Fitting a nanobody to a helix-turn-helix DNA binding domain protein

A protein surface made of strands and loops poses an awkward chemical problem, because oily and charged side chains lie side by side. A binder has to cover the oily ones without stripping the charged ones of water and leaving them unpartnered. Our target was a helix-turn-helix DNA binding domain protein from unclassified Zierdtviridae, possibly just one domain of it, and our binder was a nanobody. All structures and outcomes were computed by comparing predicted interfaces, and none was measured.

The target sequence: MATTAALDARMADLTATADKYGWTVTRMGRMLLCERDGDHIGIDVSASTGTVTTATRERAGSGGYRTALTRCERDDVTGKPVPKLDTVRGWLAERR

The starting nanobody: QVQLQESGGGLVQSGGSLRLSCAASRNLDIFGYIGWYRQAPGNQRELVASITKNQTFKYVDSVKGRFTISRDIAENTVYLQMNSLNPEDTAVYYCKGIDFYLFRIYFYWGKGTQVTVSS

Predicted starting complex, target first:
Amino acid sequence: MATTAALDARMADLTATADKYGWTVTRMGRMLLCERDGDHIGIDVSASTGTVTTATRERAGSGGYRTALTRCERDDVTGKPVPKLDTVRGWLAERR
Amino acid sequence: QVQLQESGGGLVQSGGSLRLSCAASRNLDIFGYIGWYRQAPGNQRELVASITKNQTFKYVDSVKGRFTISRDIAENTVYLQMNSLNPEDTAVYYCKGIDFYLFRIYFYWGKGTQVTVSS
């Protein structure tokens, strides 16, 4: 089976979530750009597994400050990588 | 590293036209997304128009039919043609490029160009 099926399923799921919360979504291969009121969230998804690998947010008027989920983020309790999908869903769901 | 430079802003009468340019210092085709944004005093920066590599065009409702975004790859330049301007279009206009390369997302902003529309 093509690994792109997992990617496409993830992209559809994230797009639906972003649409629900009023984001304009643009797909660029395995990356999504979500735009809302000058805010941006860029999401990178593994083509082979459909997992979120990195994500970056930049708020309008921030002077260029970015918040990023990288592979280095760890849960303080478990020591395991932070669940990036749930974190991105939280960013998308933030009030305007 | 890539730099974006806006030009073409200025003072124009209501009903007039301006064309903004966003010139890239290097190869424009690295950008999967280029957008024009604007910020009026006291407001947040808002999307005005954007274009992707696959030529999907998006416009905020307040500019539809009046503004046109376009790309000239050979000139490394993105344009915003602004027609039927009104005072509510007064803002600093910014160009934003998003590079989708090597599995990373890079955001690039220009310094902005002032557009002032007199009544």

Numbering runs sequentially along each chain and follows no antibody scheme. Every edit was made in the nanobody, on the best design so far, which I will call the baseline. The starting design had no reliably predicted position on the target.

The first trial combined p.Gly32Asn in CDR1, p.Gln55Gly in CDR2, and p.Phe103Asp and p.Arg104Met in CDR3. As a result, predicted affinity roughly held. Asn32 lay against the target's Met31, Met104 against its Ala68, and Asp103 formed a salt bridge with its Arg71, while Gly55 found no lasting partner. These plausible contacts brought no clear gain, so the baseline stayed.

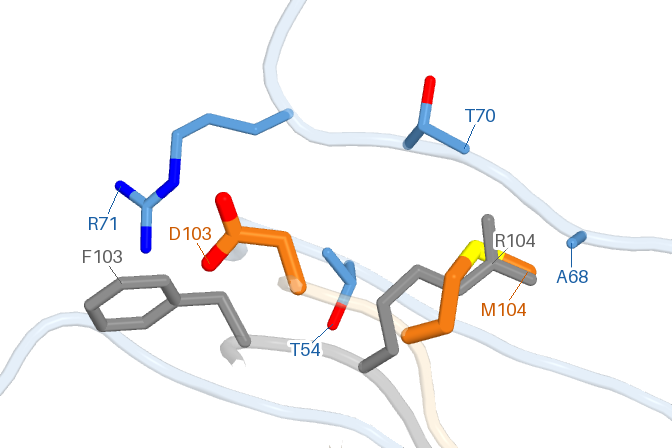
The p.Phe103Asp and p.Arg104Met edits near target Ala68 and Arg71, with the old binder laid onto the new pose, old side chains gray, new ones orange and target residues blue. Each close-up shows one of several predicted models, with close polar atoms joined by dashes; only those that persist from model to model count as bonds in the text.

The affinity of the p.Tyr33Ile variant, edited in CDR1, was estimated to be lower than the baseline's. An aromatic ring and its hydroxyl gave way to a smaller branched chain, but neither design docked convincingly, so no contact explained the loss.

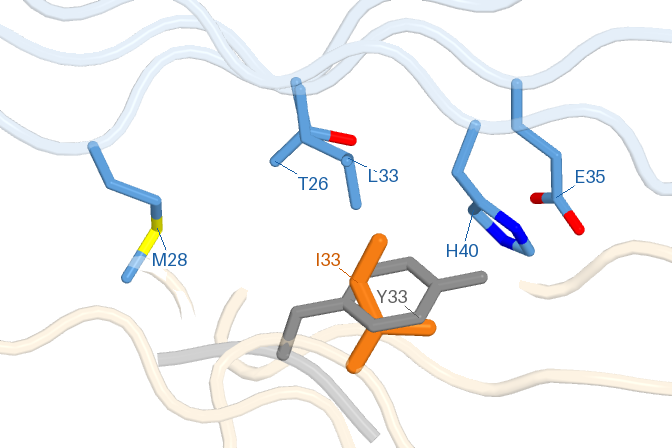
The p.Tyr33Ile edit with target Thr26, Met28 and Leu33.

As for p.Gly32Ser, p.Phe100Tyr, p.Phe103Tyr and p.Ile105Arg together, the binder was predicted to bind worse. All made CDR1 or CDR3 more polar, but without a dependable model I could not single one out.

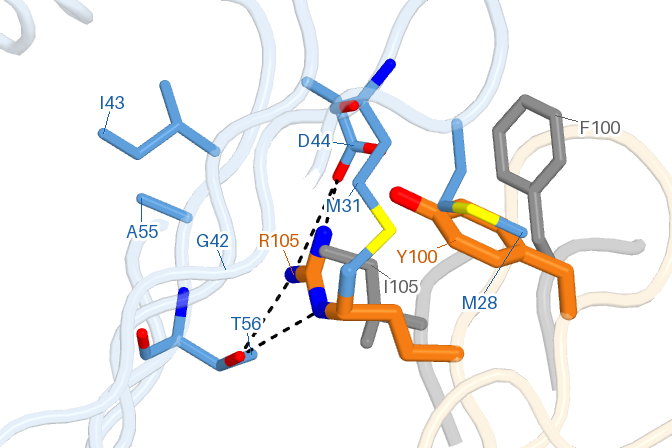
The p.Ile105Arg and p.Phe100Tyr edits with target Met31, Gly42 and Asp44.

In the p.Lys96Ser variant, the modelled interaction was weakened. The base of CDR3 lost a long, positive side chain, although the placement remained too uncertain to show what that cost.

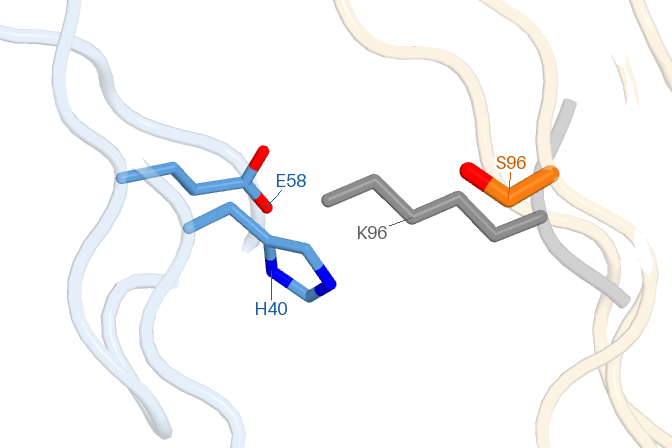
The p.Lys96Ser edit with target His40 and Glu58.

Given p.Tyr106Leu in CDR3, the variant was expected to surpass the baseline in binding, and it became the new baseline. The complex could now be placed with confidence, yet Leu106 had no consistent contact with the target. The benefit may have been indirect, perhaps through the shape of the loop.

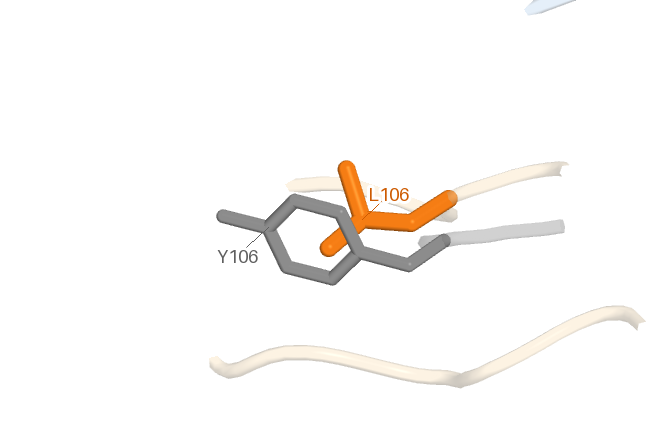
The p.Tyr106Leu edit, with no target residue close enough to draw.

As a result of p.Lys96Arg, p.Ile98Val, p.Leu102Glu and p.Phe107Ser, all in CDR3, predicted affinity fell sharply. In the baseline, Lys96 had hydrogen-bonded to the target's His40 and paired with its Glu58, while Ile98 rested on its Leu33 and His40. Phe107 had covered target His40, Thr56, Glu58 and Arg66, whereas Leu102 only grazed the surface. The variant had no settled position, plausibly because several supports changed at once.

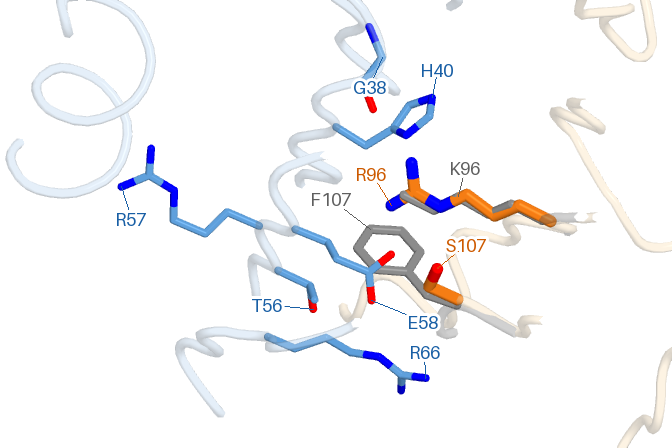
The p.Phe107Ser and p.Lys96Arg edits near target His40, Thr56 and Glu58, with the variant laid onto the earlier pose.

The affinity of the p.Asn54Asp variant was estimated to be close to the baseline's, and the edit was not kept. In CDR2, Asn54 had just brushed the target's Thr26 and Arg27, and aspartate made no lasting contact. Elsewhere, contacts appeared, including one from the binder's Tyr37 to target Glu35, while Lys96 lost its salt bridge, suggesting that the bridge was replaceable.

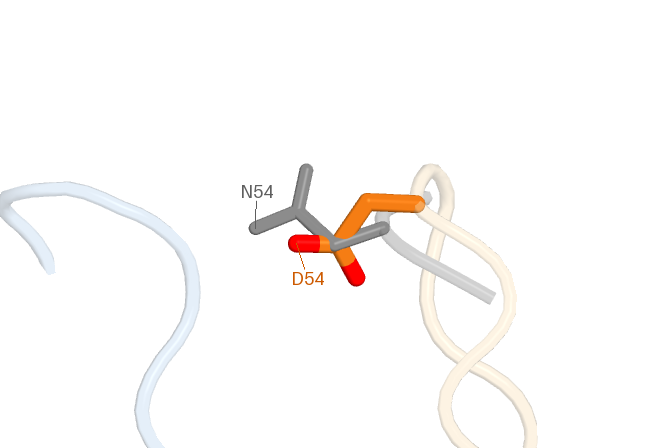
The p.Asn54Asp edit, with the old binder laid onto the new pose and no target residue close enough to draw.

As for p.Phe103Ile, the binder ended up with weaker predicted binding. Phe103 had lain against the target's Arg71, a favorable pairing of ring and cation, and with isoleucine the docking became uncertain. A branched side chain may have fitted this part of CDR3 poorly, which need not mean that a ring was required.

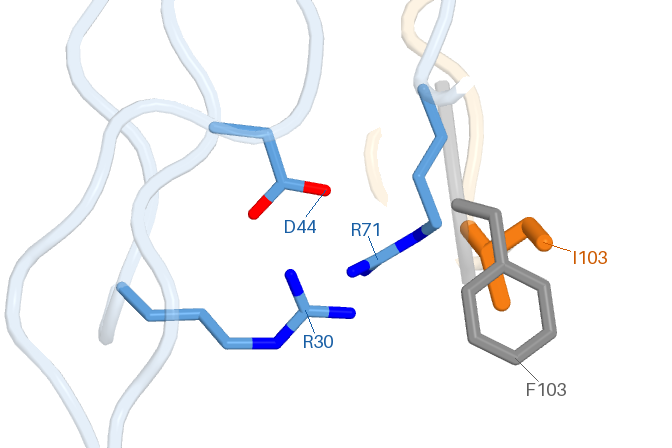
The p.Phe103Ile edit with target Arg30, Asp44 and Arg71.

In the p.Tyr108Val variant, the computed interaction was weakened and the placement became unreliable. Tyr108 had no regular partner on the target, so contacts did not explain this. It may have helped hold CDR3 in shape.

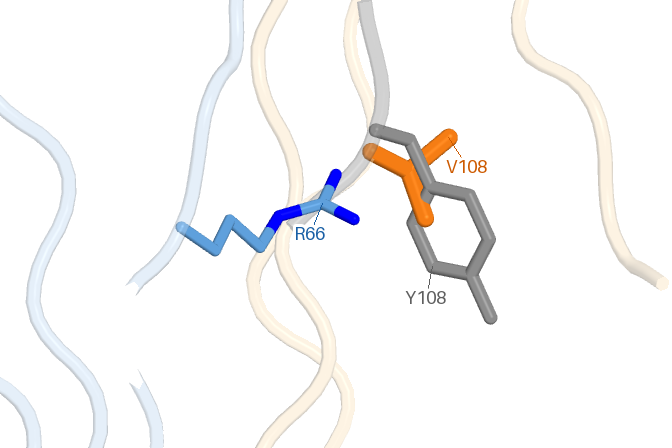
The p.Tyr108Val edit with target Arg66.

Given p.Lys58Ser, p.Leu102Arg and p.Phe107Leu, the variant was expected to fall far short of the baseline in binding. Lys58, in CDR2, had made a hydrogen bond to the target's Thr24 and a salt bridge to its Glu35. Serine probably lacked the reach, and leucine lacked Phe107's flat face, but the blame could not be divided, and no convincing complex remained.

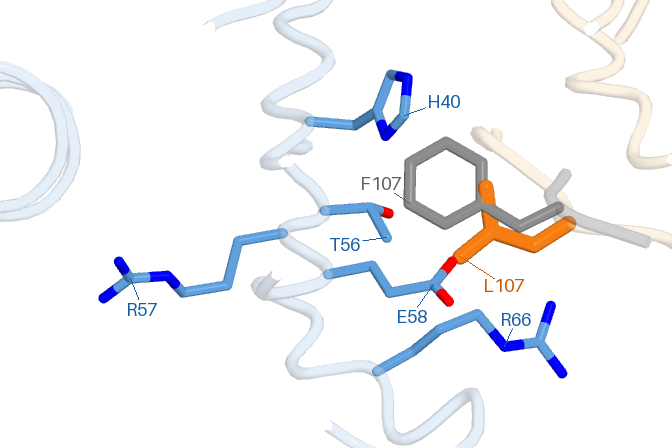
The p.Phe107Leu edit with target His40, Thr56 and Glu58.

As a result of p.Lys96Asn alone, predicted affinity dropped steeply and the docking became indistinct. Asparagine can form hydrogen bonds, but it is short and neutral. As with serine earlier, it probably could not reproduce lysine's reach toward the target's His40 and Glu58.

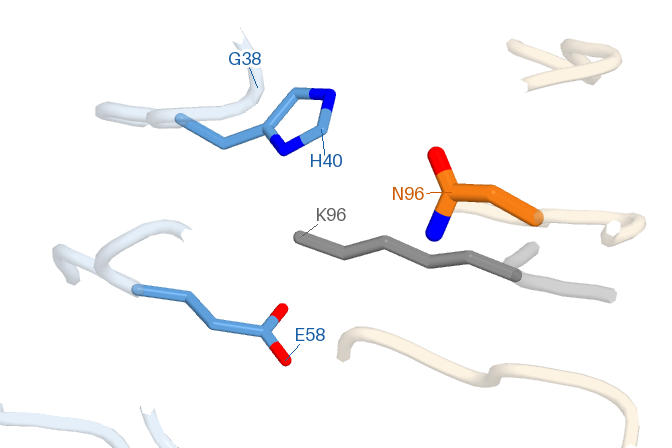
The p.Lys96Asn edit with target Gly38, His40 and Glu58.

With p.Tyr33Phe, p.Ile98Phe and p.Phe103Tyr, affinity was estimated to be far below the baseline's. Tyr33 and Ile98 had both rested on the target's Leu33 and His40, and Phe103 on its Arg71. A new ring at 98 may have crowded the shared patch, though the variant gave no trustworthy structure to check.

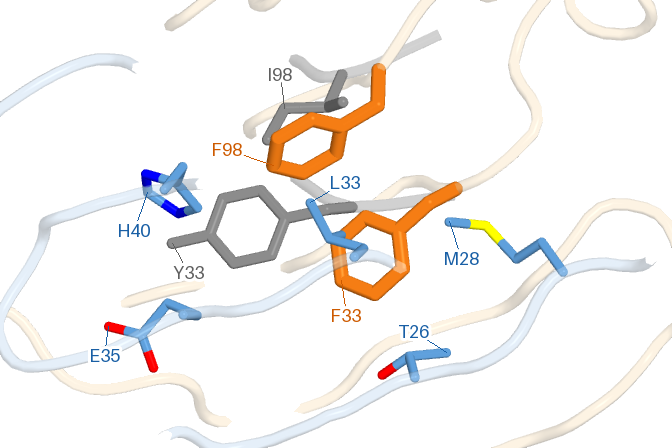
The p.Tyr33Phe and p.Ile98Phe edits with target Met28, Leu33 and His40.

As for p.Gly32Lys, p.Phe100Tyr and p.Phe103Gly, the binder was predicted to bind far better, and all were carried forward. Where glycine had hardly reached the target's Met28, Lys32 lay against it, presumably using its hydrocarbon stem. Residue 100 went from covering target Met28, Met31 and Leu33 to covering Met31 and Asp44, while Gly103 gave up Arg71 and merely skimmed Thr54.

The whole nanobody shifted, bringing its Tyr33, Tyr37 and Gln44 onto the target's Thr26, Glu35 and Asp37, respectively, as Lys96 lost its salt bridge. Glycine may have freed the loop to settle, but the credit belonged to the set.

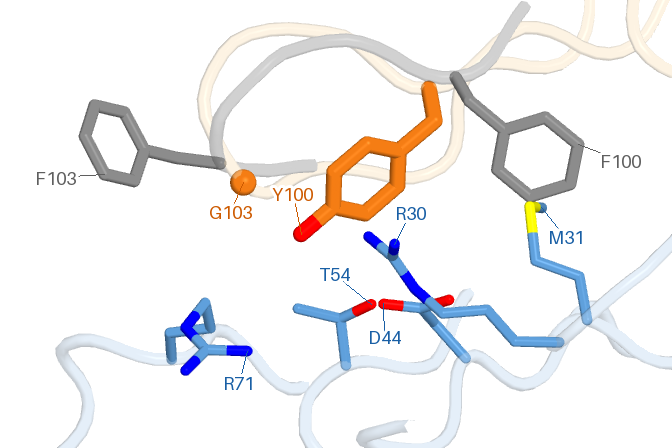
The p.Phe100Tyr and p.Phe103Gly edits near target Met31, Asp44 and Thr54, with the old binder laid onto the new pose.

In the p.Thr52Lys variant, the modelled interaction was greatly weakened. Thr52, in CDR2, had sat lightly beside the target's Thr26, Arg27 and Met28. Lysine gained a hydrogen bond to Thr26, but the nanobody moved and its Tyr33 left target Thr26, Met28 and Leu33 for His40. The new bond apparently could not pay for that lost packing.

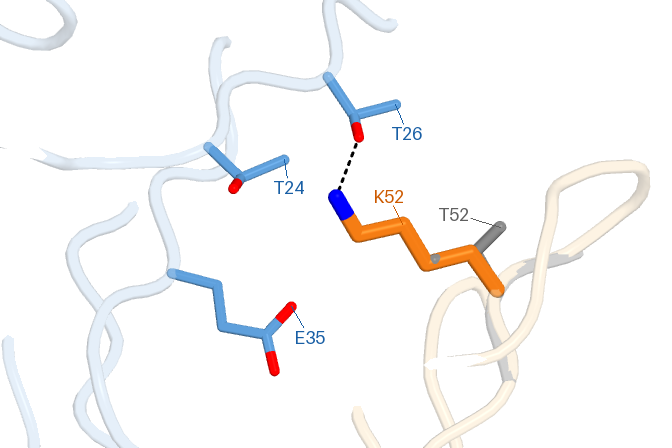
The p.Thr52Lys edit near target Thr24, Thr26 and Glu35, with the old binder laid onto the new pose.

Given p.Tyr33Arg, p.Lys96His, p.Ile98Tyr and p.Ile105Phe, the variant was expected to bind far less well than the baseline, and it found no clear position. Tyr33 and Ile98 had covered the target's Met28 and Leu33, and Lys96 had bonded to its His40. Ile105 had nestled over target Met31, Gly42, Ile43, Asp44 and Thr56. Adding charge and bulk to such close packing probably disrupted it.

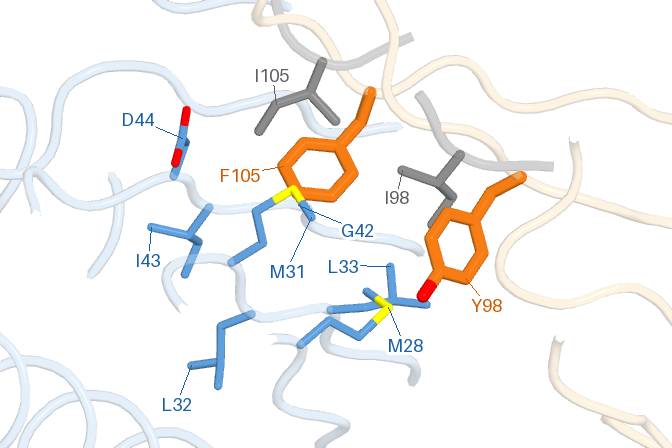
The p.Ile105Phe and p.Ile98Tyr edits with target Met31, Leu33 and Gly42.

As a result of p.Phe107Gln, predicted affinity decreased greatly and the placement lost its certainty. Phe107 had spread across the target's His40, Gly42, Thr56 and Glu58. Glycine leaves a strand's surface open, which suits a flat ring, and a flexible amide was probably a poor substitute.

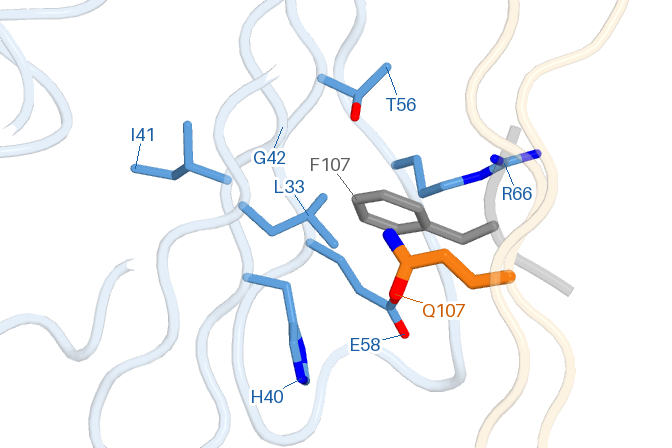
The p.Phe107Gln edit with target His40, Gly42, Thr56 and Glu58.

With p.Lys58Leu, p.Arg104Ser, p.Ile105Pro and p.Phe107Ile, affinity was estimated to be much lower than the baseline's. Lys58 had hydrogen-bonded to the target's Thr26 and Val25 backbone, which a leucine side chain cannot do, and Arg104 had touched its Thr70. Proline, lacking an amide hydrogen, may have broken the backbone bond from Ile105 to target Thr56, and the ring at 107 was gone too. No reliable structure emerged to separate these effects.

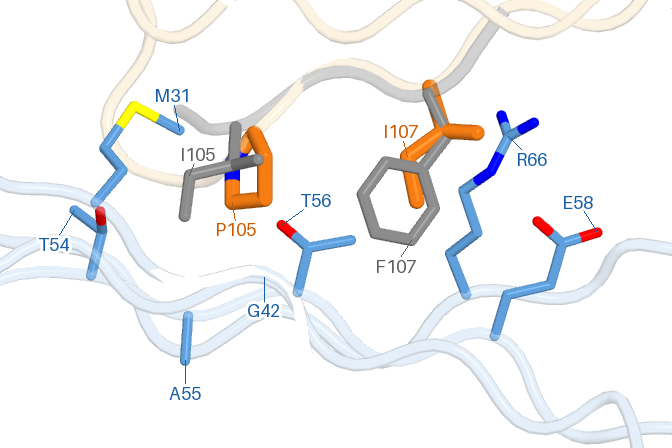
The p.Ile105Pro and p.Phe107Ile edits near target Gly42, Thr56 and Glu58, with the variant laid onto the earlier pose.

As for p.Phe57Leu, p.Asp99Ile, p.Tyr100Leu and p.Arg104Glu, the binder ended up with stronger predicted binding, and this became the baseline. Residues 57, in CDR2, and 99, in CDR3, had no stable target contact before or after. Leu100 kept the target's Met31 and Asp44, and residue 104 moved from its Thr70 to its Ala68. The binder's Lys32 also reached Met31 and Ile105 reached Thr54, while Ile98 left Met28. Glutamate might suit the arginine-rich surroundings, but it made no salt bridge, and no edit was tested alone.

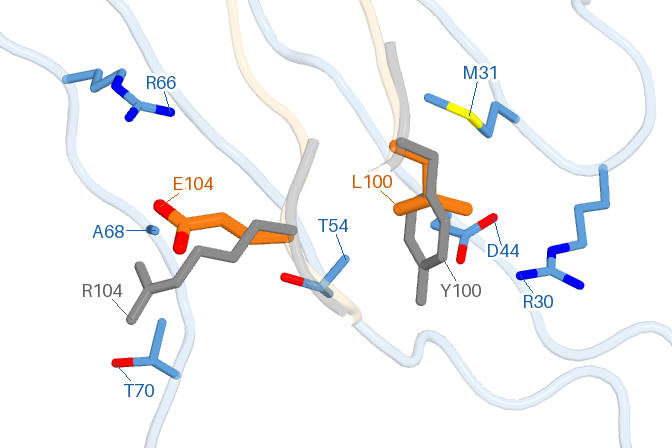
The p.Tyr100Leu and p.Arg104Glu edits with target Met31, Asp44, Ala68 and Thr70.

In the variant with p.Lys32Arg, p.Thr52His and p.Lys96Arg, the computed interaction was severely weakened, leaving no credible docking. Lys32 had lain on the target's Met28 and Met31, Thr52 beside its Thr26, and Lys96 against its His40. Both arginines preserved charge, which suggests that side-chain shape mattered somewhere in this set.

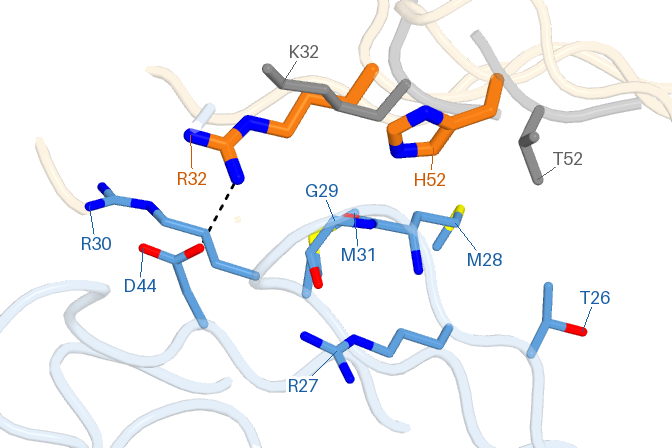
The p.Lys32Arg and p.Thr52His edits with target Thr26, Met28 and Met31.

The best design overall carried p.Gly32Lys, p.Phe57Leu, p.Asp99Ile, p.Phe100Leu, p.Phe103Gly, p.Arg104Glu and p.Tyr106Leu relative to the start. It was predicted to bind far better, with a confidently modelled interface.

Its sequence: QVQLQESGGGLVQSGGSLRLSCAASRNLDIFKYIGWYRQAPGNQRELVASITKNQTLKYVDSVKGRFTISRDIAENTVYLQMNSLNPEDTAVYYCKGIILYLGEILFYWGKGTQVTVSS

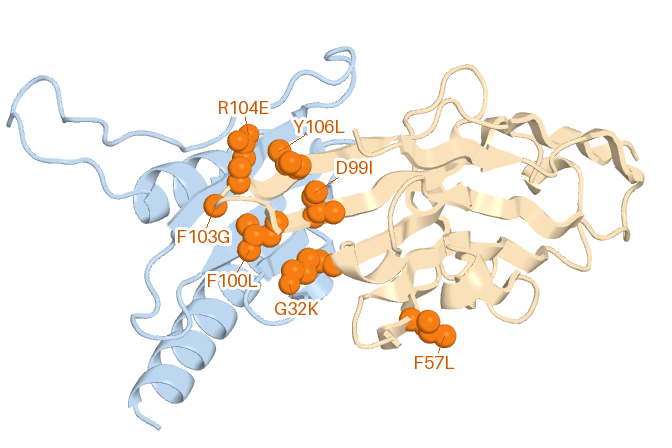
The final complex, with the target pale blue, the binder pale orange and side chains that differ from the start as orange spheres.

So what did this target want? The predictions favored nonpolar cover for its Met28, Met31 and Leu33, supplied by the binder's Tyr33, Ile98, Leu100 and the stem of Lys32. They favored isoleucine at 105 and phenylalanine at 107, lying across the target's strands around Gly42 and Thr56. Around that core they favored hydrogen-bonding side chains with reach: the binder's Lys96 to target His40, Lys58 to Val25 and Thr26, and framework Tyr37 and Trp109 to Glu35 and Glu58.

They disfavored shortening Lys96, replacing the rings at 33, 107 or 108, putting isoleucine at 103, and putting lysine at 52. With less certainty, since those edits came in groups, they also disfavored extra bulk at 98 and 105. Above all, they favored preserving the packed core over adding an isolated hydrogen bond or salt bridge.